User: What surface does this antibody Fv cover on its target, a YkuS family protein from an unclassified Ammoniphilus?

Target sequence: MPTIAIEQSLREVEKYLRSNGMNVVGIGTNAASDADAFVISGMDQNVMGFAEAATGSPVINAEGKTPEQILRQINHAIPHH

Starting Fv: VH: QVQLVQSGAEVKKPGSSVKVSCKASGGSFSIYYISWVRQAPGQGLEWMGSIKPESGKTNYAQKFQGRVTITADESTSTAYMELSSLRSEDTAVYYCARIPKGRYDHWGQGTLVTVSS VL: DIQMTQSPSSVSASVGDRVTITCRASQGIFVFLNWYQQKPGKAPKLLIYAADKLESGVPSRFSGSGSGTDFTLTISSLQPEDFATYYCQQNFGSPTFGQGTKVEIK

Co-folded model of the target and the binder:
Amino acid sequence: MPTIAIEQSLREVEKYLRSNGMNVVGIGTNAASDADAFVISGMDQNVMGFAEAATGSPVINAEGKTPEQILRQINHAIPHH
Amino acid sequence: QVQLVQSGAEVKKPGSSVKVSCKASGGSFSIYYISWVRQAPGQGLEWMGSIKPESGKTNYAQKFQGRVTITADESTSTAYMELSSLRSEDTAVYYCARIPKGRYDHWGQGTLVTVSS
Amino acid sequence: DIQMTQSPSSVSASVGDRVTITCRASQGIFVFLNWYQQKPGKAPKLLIYAADKLESGVPSRFSGSGSGTDFTLTISSLQPEDFATYYCQQNFGSPTFGQGTKVEIK
């Protein structure tokens, strides 16, 4: 079950990802350090400057995307093993 | 069993360029970012930039933007960092490191680059 | 541009002492903070990740704590092999390191 760290403001995306078998945690929680992917929109000032190069895990921009589109990007970005 | 082996020490003149290599073994090259971090004598650690080999995506520290070029060759499992327009303050040990999930868990042995006239 | 400020710059201590090193971030970084040990002539070695998680193979006398802007590395009972320089590093934004803390024999 993949762990997805998500920006707090993305409630509908969070609900959708959980209903599709993902372990969703807040980006500010300790569990986020082991996330397989990050989902952000850039609307939360507390996550401004968050960078994929820093974590080494995929960062998916939620801006302008449906929860279904985000799920597809997550599934393409994380390894299937 | 992952190892990062870097090219040997170099002595360079101001205004020249240096290209340091970082060869990975142990099979997990293309899917992890490789970062370059340097350390001037008696100083702390400074991140320069990174590359994800499978996509070629690079990120550079603002300080080095325009002077550093990071590349990777998946066929040889080797990353490269080239620093141009060298100055004496670029004298440092240059490290490559792998960063799965935000932690630098494997480091190369370091490459000393000395810039002197 | 997240600056990491370590304190103290150096500490003189004896085997068996408790050593505490602090690290302050210029902005909130949640728990995206790592601690490294570096001995002369060697690459840094990861000790702690995610502020308080112990890397595999690292002795339990090392511990980390903190979140947000203020973080601490503690060595509960200093051993001879622990004399080294310690660095904090944030991995929230473009990585930056603290300036280091040298732990020396008293």

Model: It covers two stretches of helix and loop, roughly Gly28 to Phe38 and Asn46 to Thr55. The heavy chain (HC) meets the target's acidic Asp34, Asp36 and Glu52 with basic side chains, while the light chain (LC) lays phenylalanines against its hydrophobic Phe38, Val47 and Phe50. Binder residues always carry HC or LC here, and numbering is sequential along each chain. All structures and outcomes are a model's predictions, plausible but unconfirmed by experiment.

User: What happens when the first round changes HC Pro100 to Tyr and LC Asn91 to Tyr?

Model: HC Pro100 starts out grazing Thr55, and LC Asn91 rests on Ala54. Computed binding goes up, so this design becomes the incumbent, the one that new changes are made on and judged against. LC Tyr91 covers both Ala54 and Thr55, while HC Tyr100 still only grazes Thr55. A broad ring probably buries these small residues better, though either change could contribute.

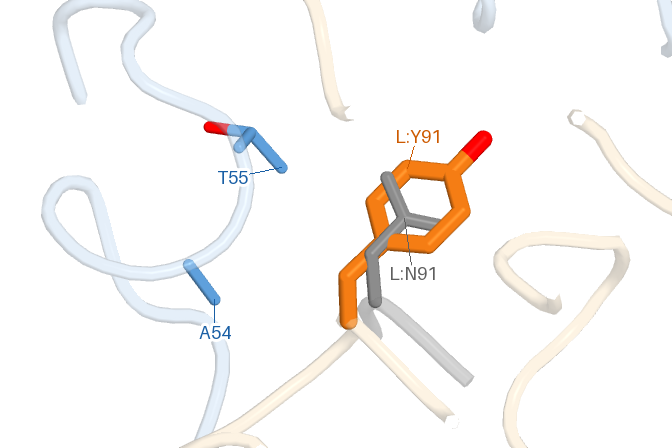
LC Asn91 to Tyr beside Ala54 and Thr55, with the old side chain gray, the new one orange and target residues blue. Throughout, dashed lines are the polar contacts of just the one model drawn; the discussion ignores those that don't recur across predictions.

User: What about LC Tyr91 to Lys with LC Phe92 to Met?

Model: LC Tyr91 covers Ala54 and Thr55, and LC Phe92 lies against Val47 and Phe50, with a backbone hydrogen bond to Ala51. Predicted binding is far weaker, and the incumbent stays. LC Lys91 only skims the surface, and LC Met92 loses Val47. Giving up two rings and placing a charge by a largely nonpolar patch may both hurt.

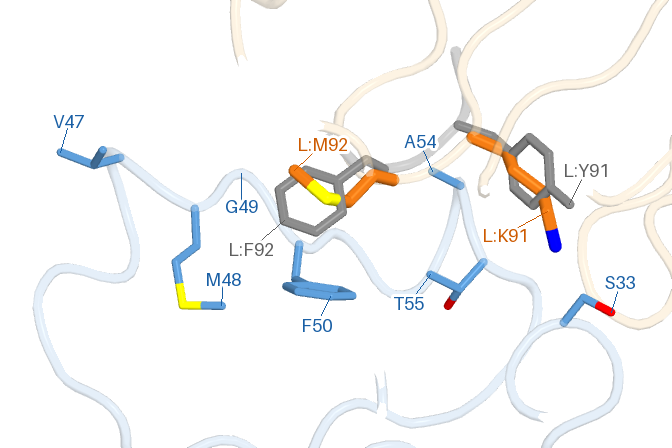
LC Tyr91 to Lys and LC Phe92 to Met, with target Val47, Phe50, Ala54 and Thr55.

User: And LC Phe32 to Leu with LC Ser94 to Asn?

Model: LC Phe32 sits among Ile27, Phe38 and Phe50, while LC Ser94 brushes Ala51. The pair is predicted to weaken binding and is dropped. LC Leu32 retains only Phe50, and LC Asn94 remains peripheral. Leucine seems too short to span the hydrophobic cluster.

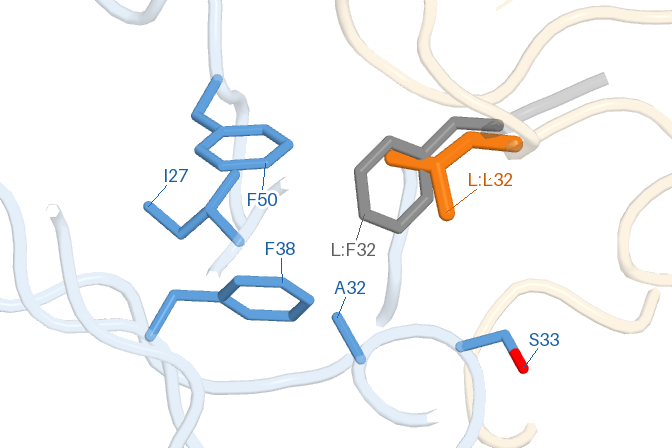
LC Phe32 to Leu, with target Ile27, Phe38 and Phe50.

User: How do HC Ser50 to Asp, LC Asp52 to Val and LC Tyr91 to Thr fare?

Model: In the incumbent, HC Ser50 has faint contact with Ala53, as does LC Asp52 with Asn30, while LC Tyr91 covers Ala54 and Thr55. Predicted affinity is lower, so none is kept. HC Asp50 settles against Ala53, but LC Thr91 hardly reaches the ring's former partners. That loss may outweigh the contacts gained elsewhere.

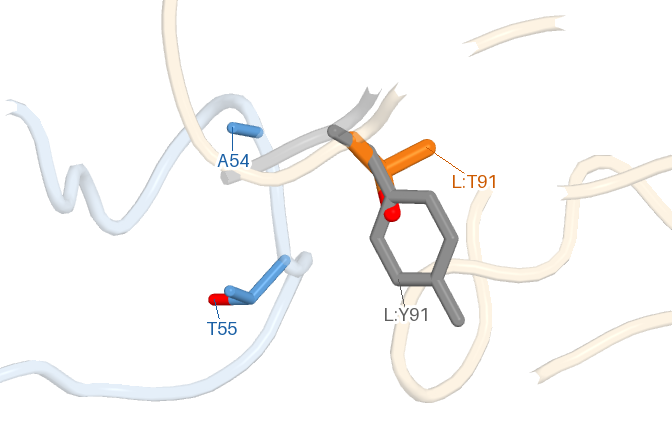
LC Tyr91 to Thr, with target Ala54 and Thr55.

User: What comes of HC Gly102 to Arg and LC Ser94 to Ile?

Model: HC Gly102 forms a backbone-to-backbone hydrogen bond with Thr55, and LC Ser94 brushes Ala51. Computed binding goes down sharply, leaving the incumbent in place. HC Arg102 reaches Phe38, Thr55 and Ser57, and LC Ile94 grazes Ala54. However, the binder shifts, parting LC Phe32 from Phe38 and LC Tyr91 from Ala54. There is probably too little room for arginine where the glycine sits.

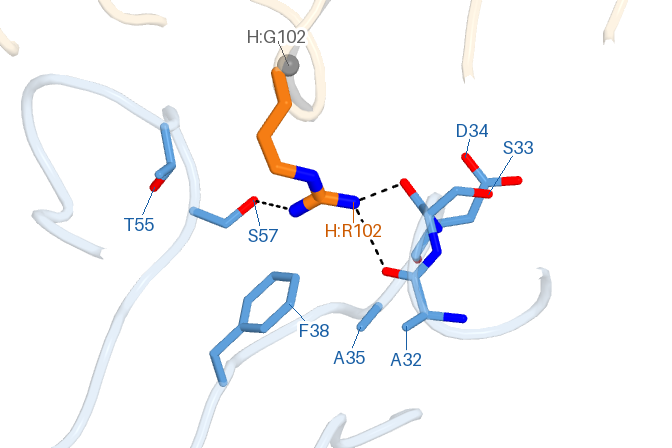
HC Gly102 to Arg, with target Phe38, Thr55 and Ser57.

User: What about HC Ser50 to Phe, LC Asp52 to Lys and LC Phe92 to Leu?

Model: The first two positions lightly touch Ala53 and Asn30 respectively, and LC Phe92 engages Val47, Phe50 and the Ala51 backbone. Predicted binding is much weaker, and the set is discarded. HC Phe50 leans on Ala53 and LC Lys52 stays marginal, while LC Leu92 loses both the close packing and the hydrogen bond. An aromatic ring may help seat this LC loop, though the round does not separate the three effects.

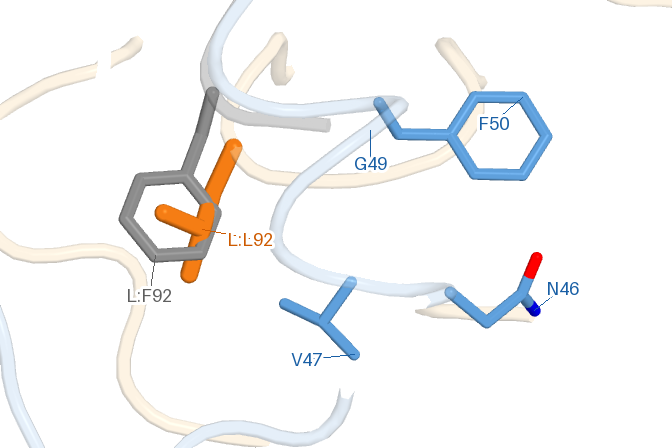
LC Phe92 to Leu, with target Asn46, Val47, Gly49 and Phe50.

User: And LC Val31 to Ala, LC Phe92 to Tyr and LC Pro95 to Ile?

Model: LC Val31 skims Thr29 and Asn30, LC Phe92 has the contacts just described, and LC Pro95 rests on Ala54. Together the changes are predicted to strengthen binding, and all three enter the incumbent.

The binder repositions. LC Ala31 lies against Asn30 and hydrogen-bonds to it through the backbone, LC Ile95 keeps Ala54, and LC Tyr92 has no consistent target contact. HC Ile31, HC Tyr32 and HC Tyr100 gather around Pro79, while LC Phe32 leaves Phe38. The gain may come from this new seating as a whole.

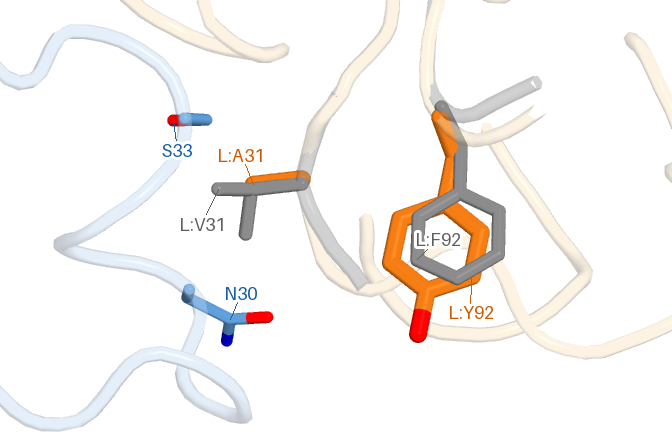
LC Val31 to Ala and LC Phe92 to Tyr, with target Asn30 and Ser33 and the old binder superimposed on the new pose.

User: What do HC Tyr100 to Met and LC Tyr91 to Leu do?

Model: HC Tyr100 now contacts Ser57 and Pro79 and hydrogen-bonds to the Asp36 backbone. LC Tyr91 covers Ser33, Ala54 and Thr55 and hydrogen-bonds to the Ser33 backbone. Computed binding goes down, so both tyrosines stay. HC Met100 merely grazes Thr55, and LC Leu91 holds only Ala54. Hydrophobic bulk alone apparently cannot replace a ring tipped with a hydroxyl.

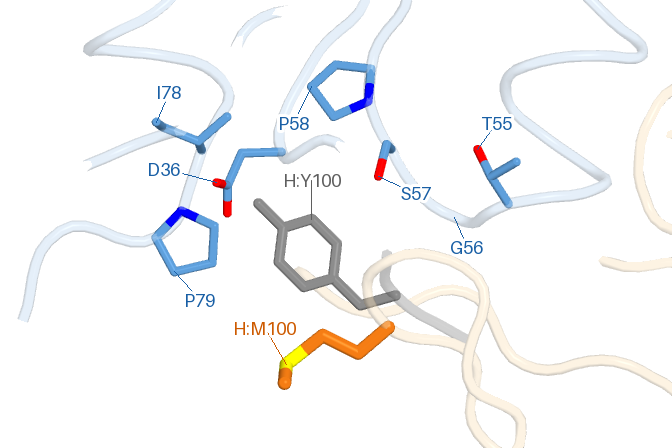
HC Tyr100 to Met, with target Asp36, Thr55, Ser57 and Pro79.

User: How about HC Ser50 to Arg with HC Ile99 to Asp?

Model: HC Ser50 is just within reach of Ala53, and HC Ile99 lies over Gly56. Predicted affinity is far lower, and the incumbent stands. HC Arg50 makes only glancing contacts, HC Asp99 makes no lasting ones, and HC Tyr33 loses Glu52 and Ala53. New salt bridges to Asp34 do not compensate. The added charges probably disrupt close packing along this stretch.

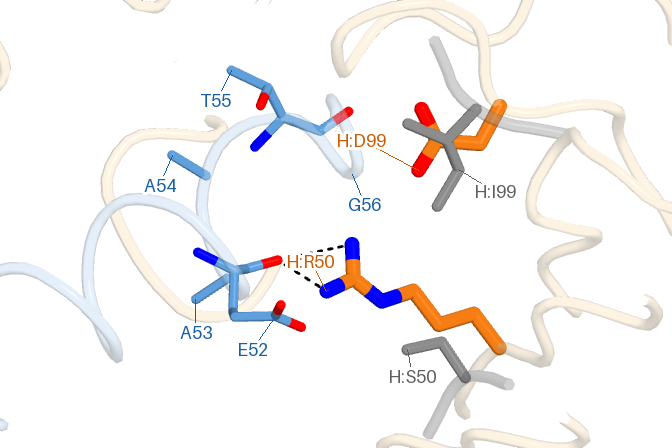
HC Ser50 to Arg and HC Ile99 to Asp, with target Glu52 through Gly56.

User: And LC Tyr49 to Asp with LC Tyr91 to Ile?

Model: LC Tyr49, a framework residue, brushes Asp34, while LC Tyr91 spans Ser33, Ala54 and Thr55. This round is predicted to weaken binding greatly and is not carried forward. LC Asp49 puts a negative charge near Asp34, and LC Ile91 keeps only Ala54. Repulsion likely compounds the loss of the ring and its hydrogen bond.

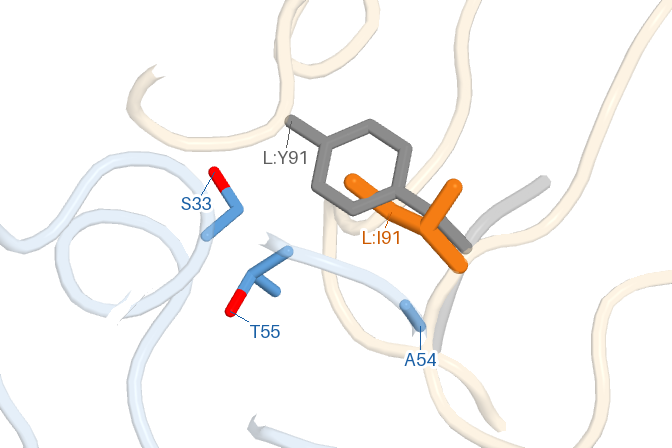
LC Tyr91 to Ile, with target Ser33, Ala54 and Thr55.

User: What follows from HC Ile31 to Met, HC Tyr33 to Leu and HC Lys101 to Tyr?

Model: HC Ile31 touches Pro79, and HC Tyr33 hydrogen-bonds to Glu52 while covering Ala53 and Gly56. HC Lys101 runs along Asp34 to Asp36, with a salt bridge to Asp36 and backbone hydrogen bonds to Thr55 and Ser57. Computed binding goes down steeply, and the incumbent is unchanged. The model cannot place this variant reliably, so there are no new contacts to interpret. Losing partners for the target's acids is a plausible cause.

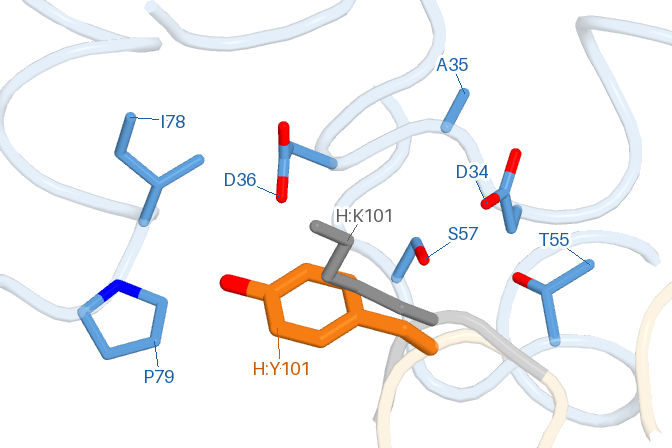
HC Lys101 to Tyr, with target Asp34, Asp36, Thr55 and Ser57.

User: What about LC Tyr91 to Ile paired with LC Ser94 to Tyr?

Model: LC Tyr91 spans Ser33, Ala54 and Thr55, and LC Ser94 now sits against Phe50. Predicted binding is weaker, so neither is adopted. LC Tyr94 keeps Phe50, but LC Ile91 makes only slight contact, and HC Tyr100 loses Pro79. The missing ring and hydrogen bond at LC position 91 are again the likely cost.

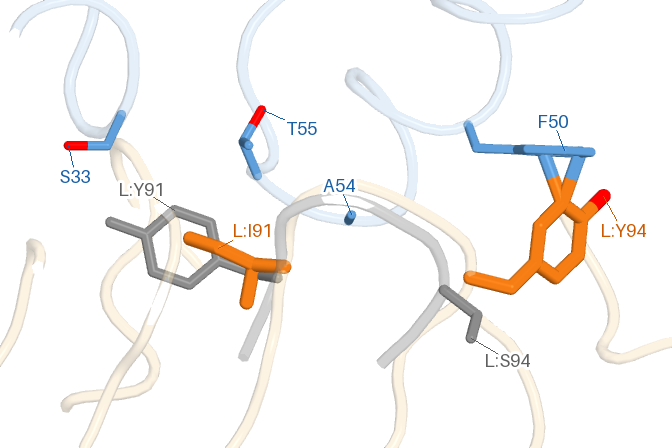
LC Tyr91 to Ile and LC Ser94 to Tyr, with target Ser33, Phe50, Ala54 and Thr55.

User: And HC Gly102 to Arg together with LC Phe32 to Leu?

Model: HC Gly102 bonds to the Thr55 backbone, and LC Phe32 now rests on Ala32, Ser33 and Thr55. Predicted affinity is much lower, and the incumbent remains. No dependable arrangement of the complex emerges, so contacts cannot explain the result. Crowding by arginine would fit its earlier behavior, and the lost ring may add to it.

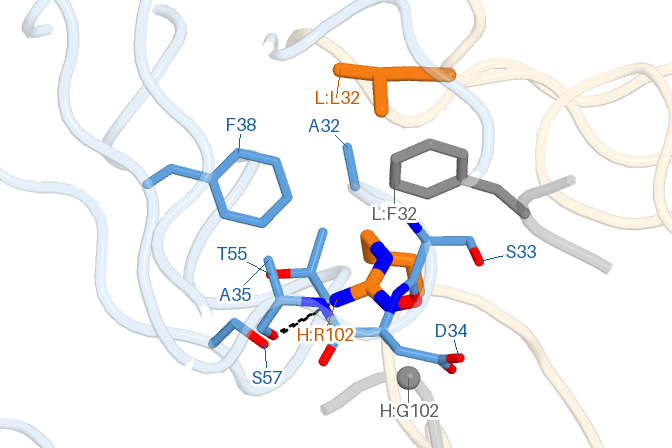
HC Gly102 to Arg and LC Phe32 to Leu, with target Ala32, Ser33, Phe38 and Thr55.

User: How do HC Ile99 to Leu and LC Gly93 to Ala fare?

Model: HC Ile99 lies over Gly56, and LC Gly93 scarcely reaches Phe50. Predicted binding is stronger, making this the incumbent. HC Leu99 covers Thr55 as well as Gly56, and LC Ala93 fits against Phe50. Elsewhere, HC Tyr100 gains His81 and HC Lys101 gains a salt bridge to Asp34, though LC Phe32 loses Thr55. A relocated branch and an added methyl probably fill small gaps, but their shares are unknown.

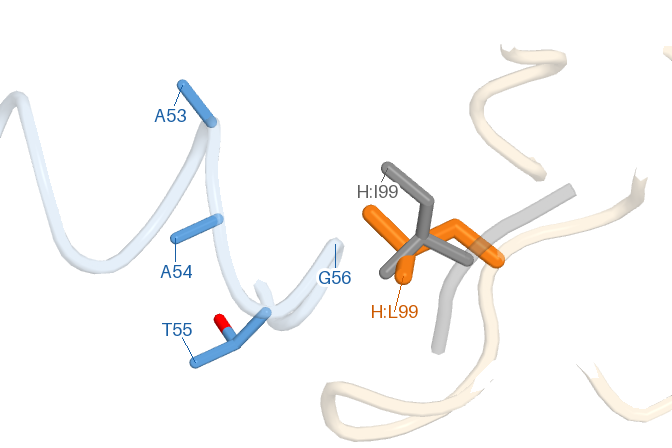
HC Ile99 to Leu, with target Ala53 through Gly56.

User: What about HC Tyr33 to Trp and HC Lys52 to Leu?

Model: HC Tyr33 lies against Glu52 and Gly56, hydrogen-bonding to the former, and HC Lys52 only brushes Glu52. Computed binding is essentially unchanged, so the incumbent is retained. HC Trp33 loses the hydrogen bond but adds Ala53, HC Leu52 stays marginal, and HC Lys57 gains a salt bridge to Glu52. The gains and losses seem to cancel.

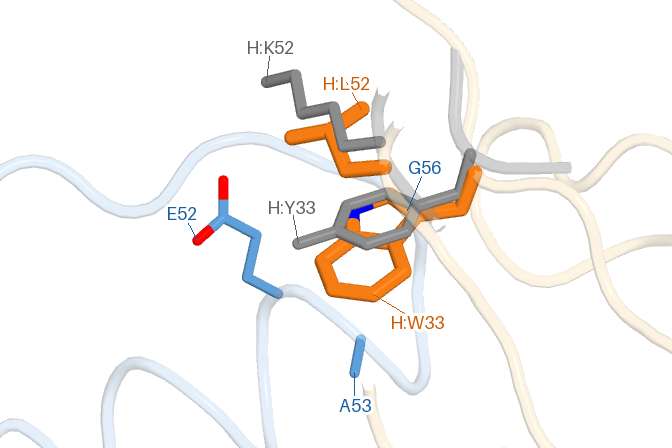
HC Tyr33 to Trp and HC Lys52 to Leu, with target Glu52, Ala53 and Gly56.

User: Which design is best overall?

Model: The incumbent from round fourteen, whose predicted binding is far stronger than the starting design's. It carries HC Leu99, HC Tyr100, LC Ala31, LC Tyr91, LC Tyr92, LC Ala93 and LC Ile95.

Final Fv: VH: QVQLVQSGAEVKKPGSSVKVSCKASGGSFSIYYISWVRQAPGQGLEWMGSIKPESGKTNYAQKFQGRVTITADESTSTAYMELSSLRSEDTAVYYCARLYKGRYDHWGQGTLVTVSS VL: DIQMTQSPSSVSASVGDRVTITCRASQGIFAFLNWYQQKPGKAPKLLIYAADKLESGVPSRFSGSGSGTDFTLTISSLQPEDFATYYCQQYYASITFGQGTKVEIK

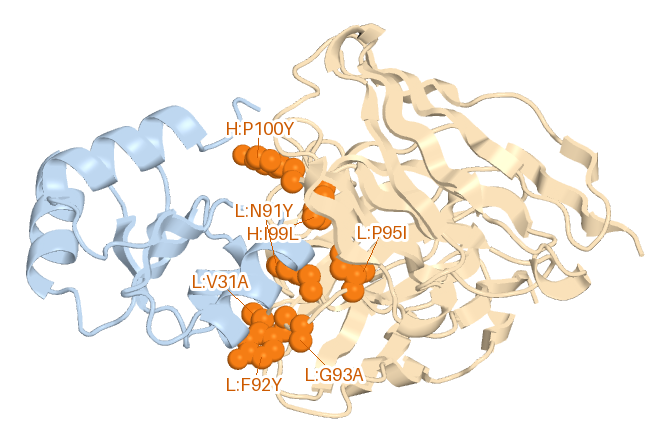
The whole final complex, with the target pale blue, the binder pale orange and side chains that differ from the start as orange spheres.

User: What does this target want from a binder?

Model: Every round combines changes, so preferences at single positions are inferences. At the center, the predictions favor close cover of Ala54 to Gly56. LC Tyr91 supplies a ring there and a hydrogen bond to Ser33, HC Leu99 and LC Ile95 add aliphatic packing, and tiny HC Gly102 lets backbone meet backbone.

For the acids, they favor positive HC Lys101 and HC Arg103 at the Asp34 and Asp36 patch, and an aromatic at HC position 33 beside Glu52. Around the edge, they favor small LC Ala31 and LC Ala93 against Asn30 and Phe50, the rings of LC Phe30 and LC Phe32 along Gly28 to Ser33, and HC Tyr32 and HC Tyr100 against the tail from Pro79 to His81. An aromatic also appears preferable at LC position 92, although the final contacts do not explain why.

The predictions argue against replacing LC Tyr91 with a nonaromatic residue, shrinking LC Phe32 to leucine, putting arginine at HC position 102, or adding negative charge at HC position 99 or beside the target's Asp34.